Side chains at the interface between an antibody Fv and HPr

The starting design is an antibody Fv modelled against the bacterial phosphocarrier protein HPr. Its heavy chain (HC) rests on a helix near the target's C-terminus and extends CDR-H3 along the N-terminal strand, while its light chain (LC) touches both strand and helix. Every structure here comes from a model, and the effects on binding are predicted from those structures rather than measured.

Target: MLERKITIQNKLGIHARPASLLAKEAIKFKSQCFVIKKGNKFNCKSIMSILSMGGKQGEEVSLEILGEDEREAFESLIALFESNFGE

Starting design: VH: EVQLVESGAEVKKPGSSVKVSCKASGDTSRFKAVSWVRQAPGQGLEWMGGIIPIVGTPNYAQKFQGRVTITADESTSTAYMELSSLRSEDTAVYYCARIGILTIKGYKVRYALDVWGQGTTVTVSS VL: QSALTQPASVSGSLGQSVTISCTGSSSDFGDDGSISWYQQHPGKAPNLMIYDTNRASGVSNRFSGSKSGNTASLTISGLQAEDEADYYCSSTKNLTVAVFGGGTKLTVL

Predicted complex (target, then binder):
């Protein structure tokens, strides 16, 4: 399992475009991919789950990846977060 | 395993520009983030900027803001650093390095520059 | 933009131990902060030795790292001639931002 805390910096938070990019990338991997916000888990492979999280600018979340390809999945997904999804 | 190979040494005139390439080979799926670091003769390591190739948005050290341009081409696993308006004090070795994602104690991760290019010597002289 | 502070030089005799300190800000040493140590021989690229408190692959167990508060330390035990090099600490703040200490020249007497 791999985990890292991230502060959302996107001005509009995790809206439809970041959520779509995250889900599209996450679905490439066999690992379970979650974002944790205030103790609740949100499935990175589901756009609807990510949108229901409602992450806003300045909020802290954690990326949690567990599985046989967890290193590859973590590297790809953390790159999206740390680049603010290209925004 | 990733190896980074930089372009060859360059001699430049003051006021010109230089563009250094950094090509990843081996397991290029592990080439997710790149930093550029320079070292003037007898001086320490100085971070210039970094980029995540799949997104293409760079960050720059304040000292180089406005003179440095860092780009990447994910399809060729190559990053580029261009430094403009060259001066004699820009004479240095220019390194590219991968920022690796490393596990510590259980599930925590840390970042470190775990793979380095061989360095590109840039000499700026009149 | 954080500055990392290292001593300019340290020295030790063959077989002794030396410690190199690296002091920074709370942002460099925070919960997700990434402090690492690099060795550089003349004319060579830097080489990762320590990340956090872990040795990089292939690094001798004579090298150890520690962290406490806003200070990291690199300790080299059983000094050998080949340990004579420059040593840098670095804070890798995220995947696109890093900073380096000023470097420490280790002389083996």
């Amino acid at each position: 399992m791999l985990e890292r805390k991230i502060t959302i910096q996107n001005k509009l938070g995790i809206h439809a475009r970041p959520a779509s990019l995250l889900a599209k990338e996450a679905i490439k991997f066999k690992s379970q991919c979650f974002v944790i916000k205030k103790g609740n888990k949100f499935n990175c492979k589901s756009i609807m789950s990510i949108l229901s999280m409602g992450g806003k600018q300045g909020e802290e979340v954690s990326l949690e990846i567990l599985g046989e390809d967890e290193r590859e999945a973590f590297e790809s997904l953390i790159a999206l977060f740390e680049s603010n999804f290209g925004e | 395993e990733v190896q980074l190979v930089e372009s060859g040494a360059e001699v430049k005139k003051p006021g010109s520009s230089v563009k250094v390439s950094c090509k990843a080979s081996g397991d290029t799926s592990r080439f997710k983030a790149v930093s550029w670091v320079r070292q003037a003769p007898g001086q320490g390591l100085e971070w210039m900027g970094g980029i995540i190739p799949i997104v293409g948005t760079p960050n720059y050290a304040q000292k180089f803001q406005g003179r440095v341009t860092i780009t990447a081409d994910e399809s060729t696993s190559t990053a580029y650093m261009e430094l403009s308006s060259l001066r004699s004090e820009d004479t240095a070795v220019y390194y590219c390095a991968r920022i690796g994602i490393l596990t510590i104690k259980g599930y925590k991760v840390r970042y470190a520059l775990d793979v380095w290019g061989q360095g590109t010597t840039v000499t700026v002289s009149s | 933009q954080s500055a990392l502070t290292q001593p300019a030089s340290v020295s030790g005799s063959l077989g002794q131990s030396v410690t190199i300190s690296c002091t920074g800000s709370s942002s460099d040493f925070g919960d997700d902060g990434s402090i690492s140590w690099y060795q550089q021989h003349p004319g060579k690229a830097p080489n990762l030795m320590i990340y956090d408190t872990n040795r990089a692959s292939g690094v001798s167990n004579r090298f150890s790292g520690s962290k406490s508060g806003n200070t990291a330390s690199l300790t080299i035990s059983g000094l050998q001639a080949e340990d004579e090099a420059d040593y840098y600490c670095s804070s890798t703040k995220n995947l696109t931002v890093a900073v380096f200490g000023g470097g420490t020249k280790l002389t083996v007497l």

Numbering is sequential along each chain, and antibody residues carry the prefix HC or LC. On the helix, HC R30 forms a salt bridge with target E75, while HC I52, HC V55, HC I101 and LC L95 supply nonpolar contacts. HC Y107 and HC V109 follow the strand, and HC Y111 spans the two elements, from target R4 to target E82.

What happens when HC Y107N and HC V109D are made together? The mutant is predicted to bind more weakly than the start. The tyrosine lay against target M1, and the valine against target L2, R4 and F74. The mutant cannot be placed reliably, so its contacts are unknown. Losing a ring and putting a charge beside nonpolar residues could both be costly, but this pair cannot separate them.

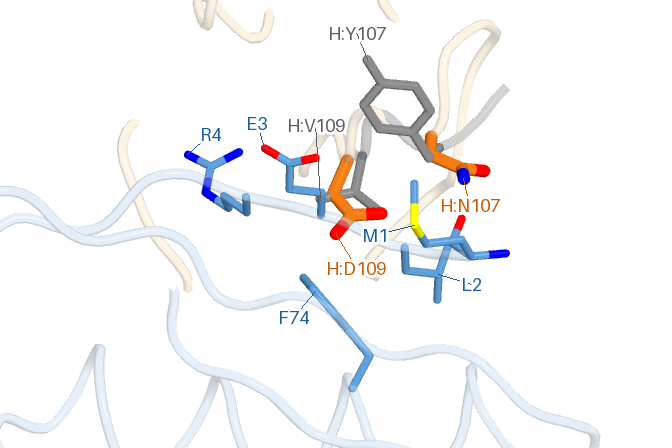
HC Y107N and HC V109D are laid onto the earlier pose near target M1, L2, E3, R4 and F74, with old side chains gray, new ones orange and target residues blue. Only one of the repeated predictions is pictured each time, with dashes for its possible hydrogen bonds; the text counts only contacts that most of the models share.

How does HC Y111F fare? Predicted affinity decreases. The tyrosine hydrogen-bonded to target R4 and E82, and phenylalanine keeps its ring without the hydroxyl. That hydroxyl probably matters, although the mutant has no dependable pose to confirm it. The start remains the best design so far.

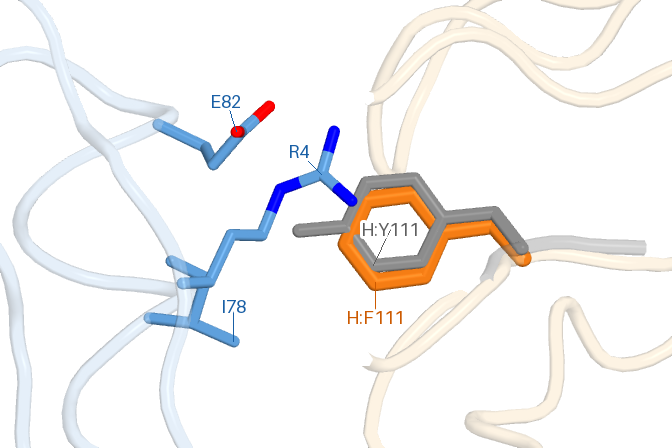
HC Y111F is shown with target R4, I78 and E82.

What does HC V55T do in CDR-H2? It is predicted to strengthen binding greatly. Valine simply touched target S83, whereas threonine hydrogen-bonds to it and also reaches target F85 and G86 in the loop after the helix. Threonine is about the size of valine, so it seems to supply a polar partner without crowding the site. Although HC R30 loses some packing against target E75, this mutant becomes the best design so far.

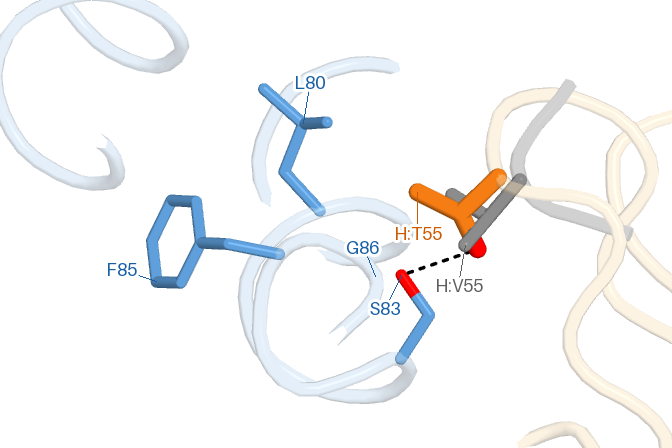
HC V55T is shown with target L80, S83, F85 and G86.

With that threonine in place, what comes of HC I101L in CDR-H3? The swap is predicted to be neutral. Both isomers lie against target F74 and E75 and make a backbone hydrogen bond with target R71, so the branch point appears to matter little here. HC R30 regains its packing against target E75, but the best design so far is unchanged.

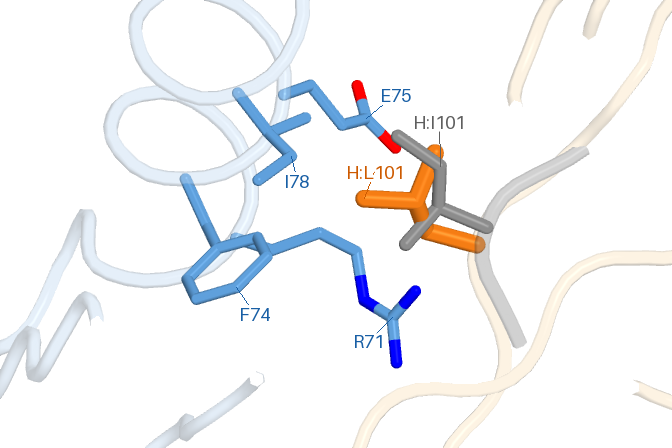
HC I101L is shown with target R71, F74, E75 and I78.

What about HC V109Y, further along the same loop? It is predicted to weaken binding. Tyrosine still meets target R4 and F74, and new contacts appear elsewhere, including a salt bridge from HC K32 to target E25. However, HC Y107 loses its backbone pairing with target E3, and HC Y111 no longer rests against target R4. The larger ring may push the loop off the strand, and valine stays.

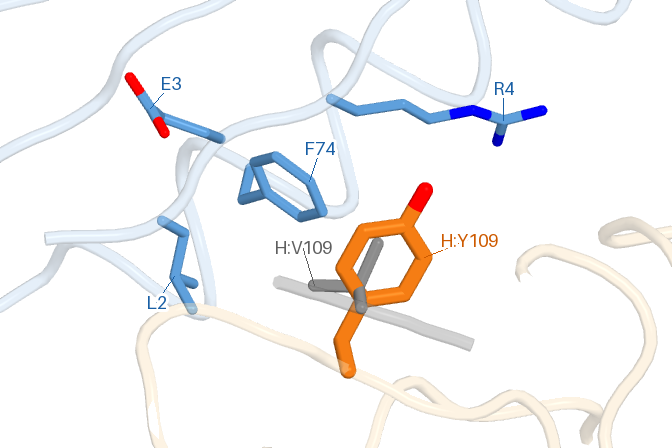
HC V109Y is shown with target L2, E3, R4 and F74.

How does the design respond to HC Y111G? Predicted affinity decreases sharply. Glycine removes the whole side chain that linked target R4 and E82, and it may also loosen the loop. Both explanations are inferences, since the modelled placement of this mutant is uncertain.

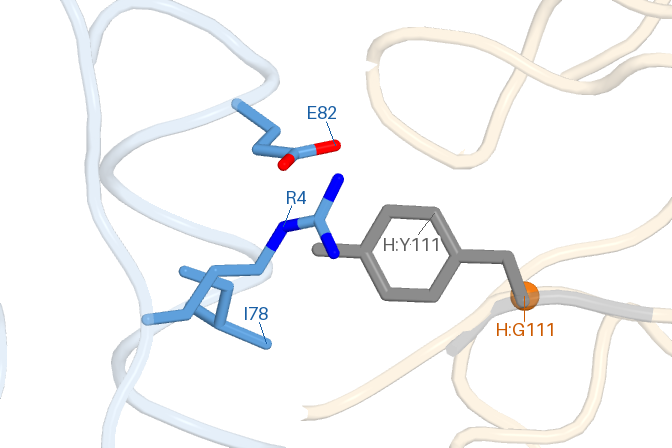
HC Y111G is laid onto the earlier pose near target R4, I78 and E82.

What if HC R30Y, in CDR-H1, is paired with HC Y111Q? The pair is predicted to be strongly deleterious. HC Y30 gives up the salt bridge to target E75, but removes a positive charge near target R71 and hydrogen-bonds to target E72. HC Q111 only grazes target R4 and loses target E82, while HC V109, LC D32 and LC L95 lose backbone hydrogen bonds in the same area. The other swaps of HC Y111 make glutamine a likely cause, though the share of each swap is unknown.

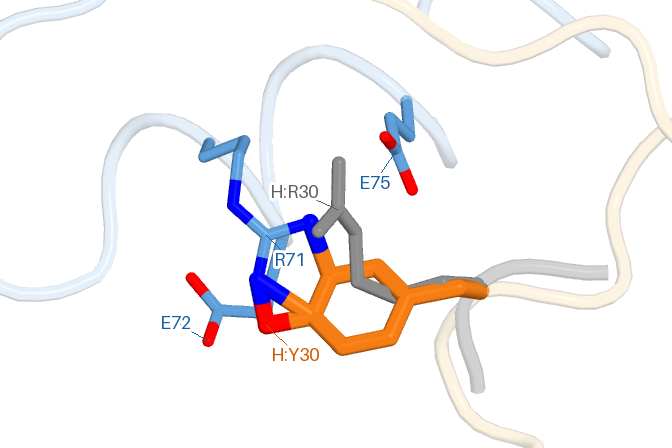
HC R30Y is shown with target R71, E72 and E75.

What follows from combining HC I101L with LC G33N? This mutant is predicted to bind more tightly. Leucine keeps the isoleucine's contacts, and HC R30 again settles against target E75. LC position 33, in CDR-L1, has no consistent contact with the target before or after. Because the leucine alone was neutral, the gain probably involves the asparagine, alone or in combination, but the contacts do not explain it. Both swaps are carried forward.

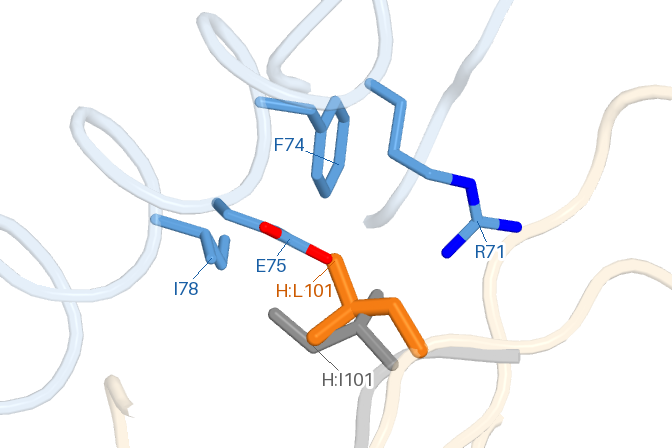
HC I101L is shown beside target R71, F74, E75 and I78.

What is the effect of LC V97N in CDR-L3? Predicted affinity increases. Neither valine nor asparagine holds a lasting contact with the target, so any effect is presumably indirect, perhaps through the shape of the loop. The swap joins the best design so far.

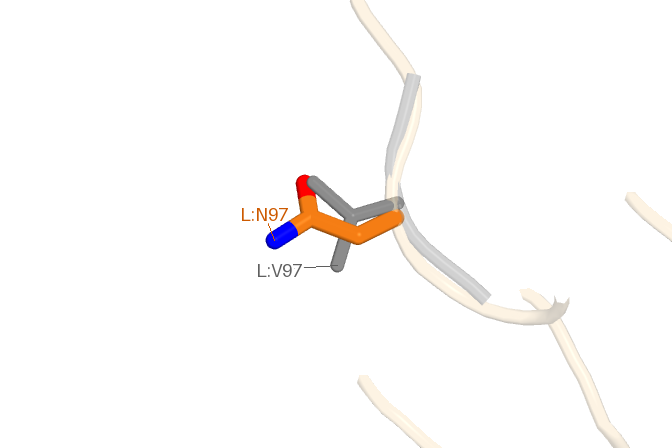
LC V97N is shown with no target residue near enough to draw.

How does HC V109Y behave in this updated design? It is predicted to weaken binding greatly. Here the valine nestles among target L2, E3, R4 and F74 and pairs its backbone with target E3. Tyrosine retains only target R4 and F74, and HC Y107 also lets go of target E3. New contacts with target S76 and E25 apparently cannot make up for the poorer fit along the strand.

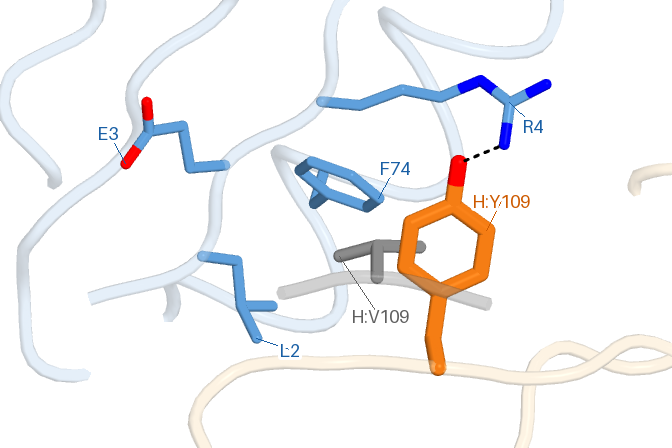
HC V109Y is shown beside target L2, E3, R4 and F74.

And HC Y107N on its own? The swap is predicted to be deleterious. Asparagine preserves the contact with target M1 and the backbone hydrogen bond with target E3, but loses the packing against that glutamate. LC D32 also slips away from target K5. The broad aromatic side chain seems to add something beyond backbone pairing, and tyrosine stays.

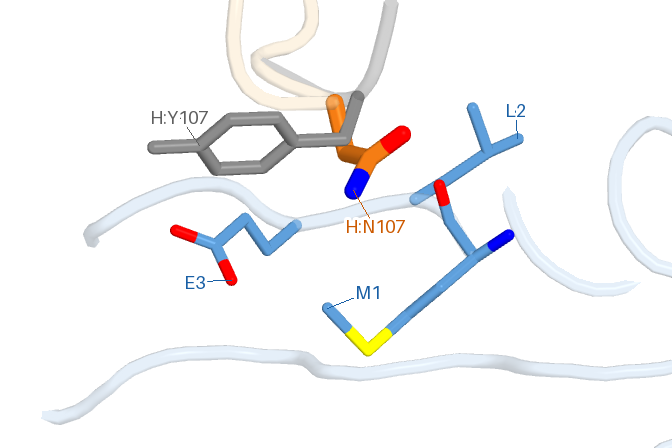
HC Y107N is shown with target M1, L2 and E3.

What does LC L95I change in CDR-L3? The mutant is predicted to bind much more weakly. Leucine lies across target I78, A79 and E82 on the helix and makes a backbone hydrogen bond with the last of these. Isoleucine keeps only the packing against target E82. The two are equal in size, so branching next to the backbone probably fits this spot poorly.

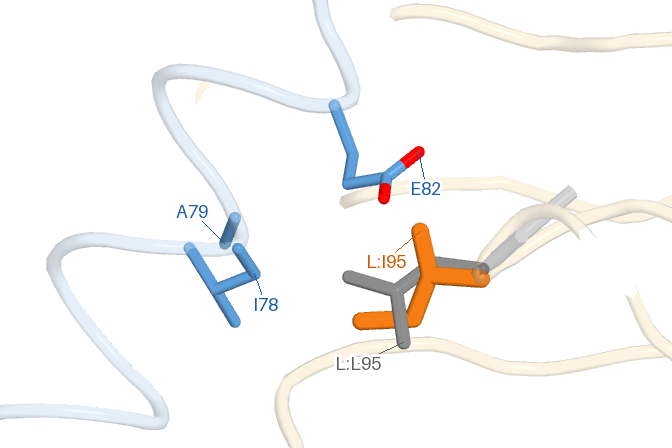
LC L95I is shown with target I78, A79 and E82.

Where does HC V109L lead? Predicted affinity decreases steeply. Leucine touches only target F74, giving up the valine's contacts with the strand. HC Y107 loses target M1 and its backbone pairing with target E3, and HC Y111 loses its hydrogen bond to target R4. As with tyrosine, contacts appear at target S76 and E25, suggesting that extra bulk shifts the binder even when it is purely nonpolar.

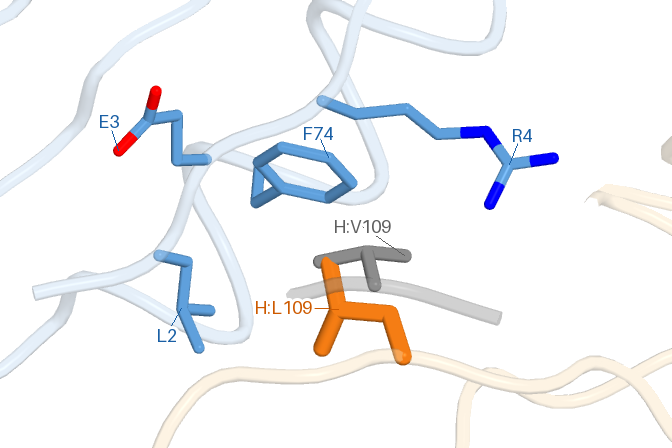
HC V109L is shown with target L2, E3, R4 and F74.

What happens with HC Y111R? It is predicted to be strongly deleterious. Arginine forms a salt bridge with target E82 but brings its positive charge close to target R4, and the tyrosine's packing against both is gone. Contacts with target M1 and K5 are lost as well. A neutral ring whose hydroxyl can both donate and accept hydrogen bonds seems better suited to a site between opposite charges.

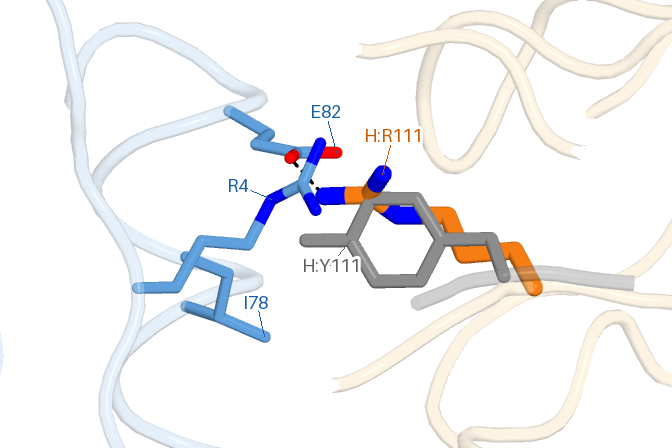
HC Y111R is shown with target R4, I78 and E82.

How does LC L95V compare with the best design so far? It is predicted to bind far more weakly. Like isoleucine, valine still touches target E82 but loses the backbone hydrogen bond and the contacts with target I78 and A79. Both replacements branch next to the backbone, which supports the idea that leucine's shape lets it reach along the helix.

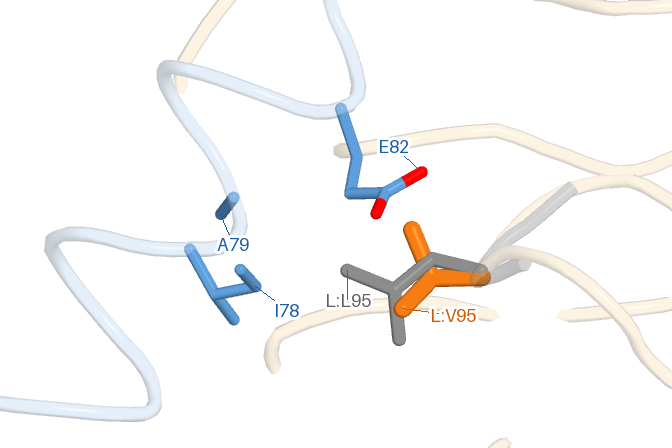
LC L95V is shown with target I78, A79 and E82.

The best design overall carries HC V55T, HC I101L, LC G33N and LC V97N. It is predicted to bind far more tightly than the start, and its interface is modelled with confidence.

Final design: VH: EVQLVESGAEVKKPGSSVKVSCKASGDTSRFKAVSWVRQAPGQGLEWMGGIIPITGTPNYAQKFQGRVTITADESTSTAYMELSSLRSEDTAVYYCARIGLLTIKGYKVRYALDVWGQGTTVTVSS VL: QSALTQPASVSGSLGQSVTISCTGSSSDFGDDNSISWYQQHPGKAPNLMIYDTNRASGVSNRFSGSKSGNTASLTISGLQAEDEADYYCSSTKNLTNAVFGGGTKLTVL

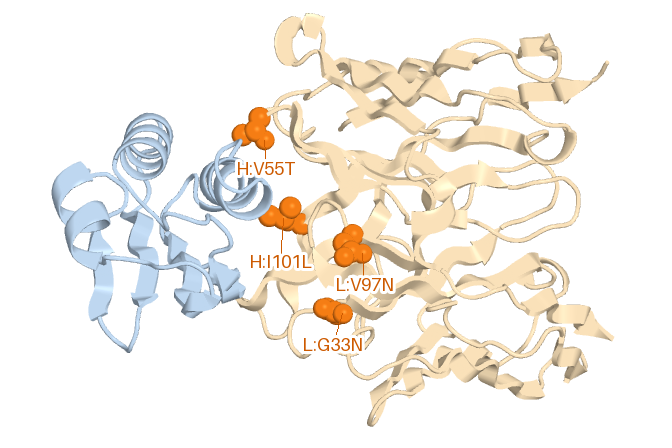
The final complex is shown with the target pale blue, the binder pale orange and the side chains that differ from the start as orange spheres.

Against HPr, the predictions favor a binder that holds the strand and the helix together. They favor tyrosine at HC 111 to bridge target R4 and E82, compact valine at HC 109 against the strand, and tyrosine at HC 107 over target M1 and E3. Along the helix, they favor leucine at LC 95 and a small hydrogen-bonding threonine at HC 55 beside target S83, while HC 101 accepts either isoleucine or leucine. Asparagines at LC 33 and LC 97 belong to the favored design without steadily touching the target, though only the latter is assessed alone. The predictions argue against extra bulk at HC 109, beta-branched residues at LC 95, trading the ring at HC 107 for asparagine, and removing the hydroxyl or adding a positive charge at HC 111.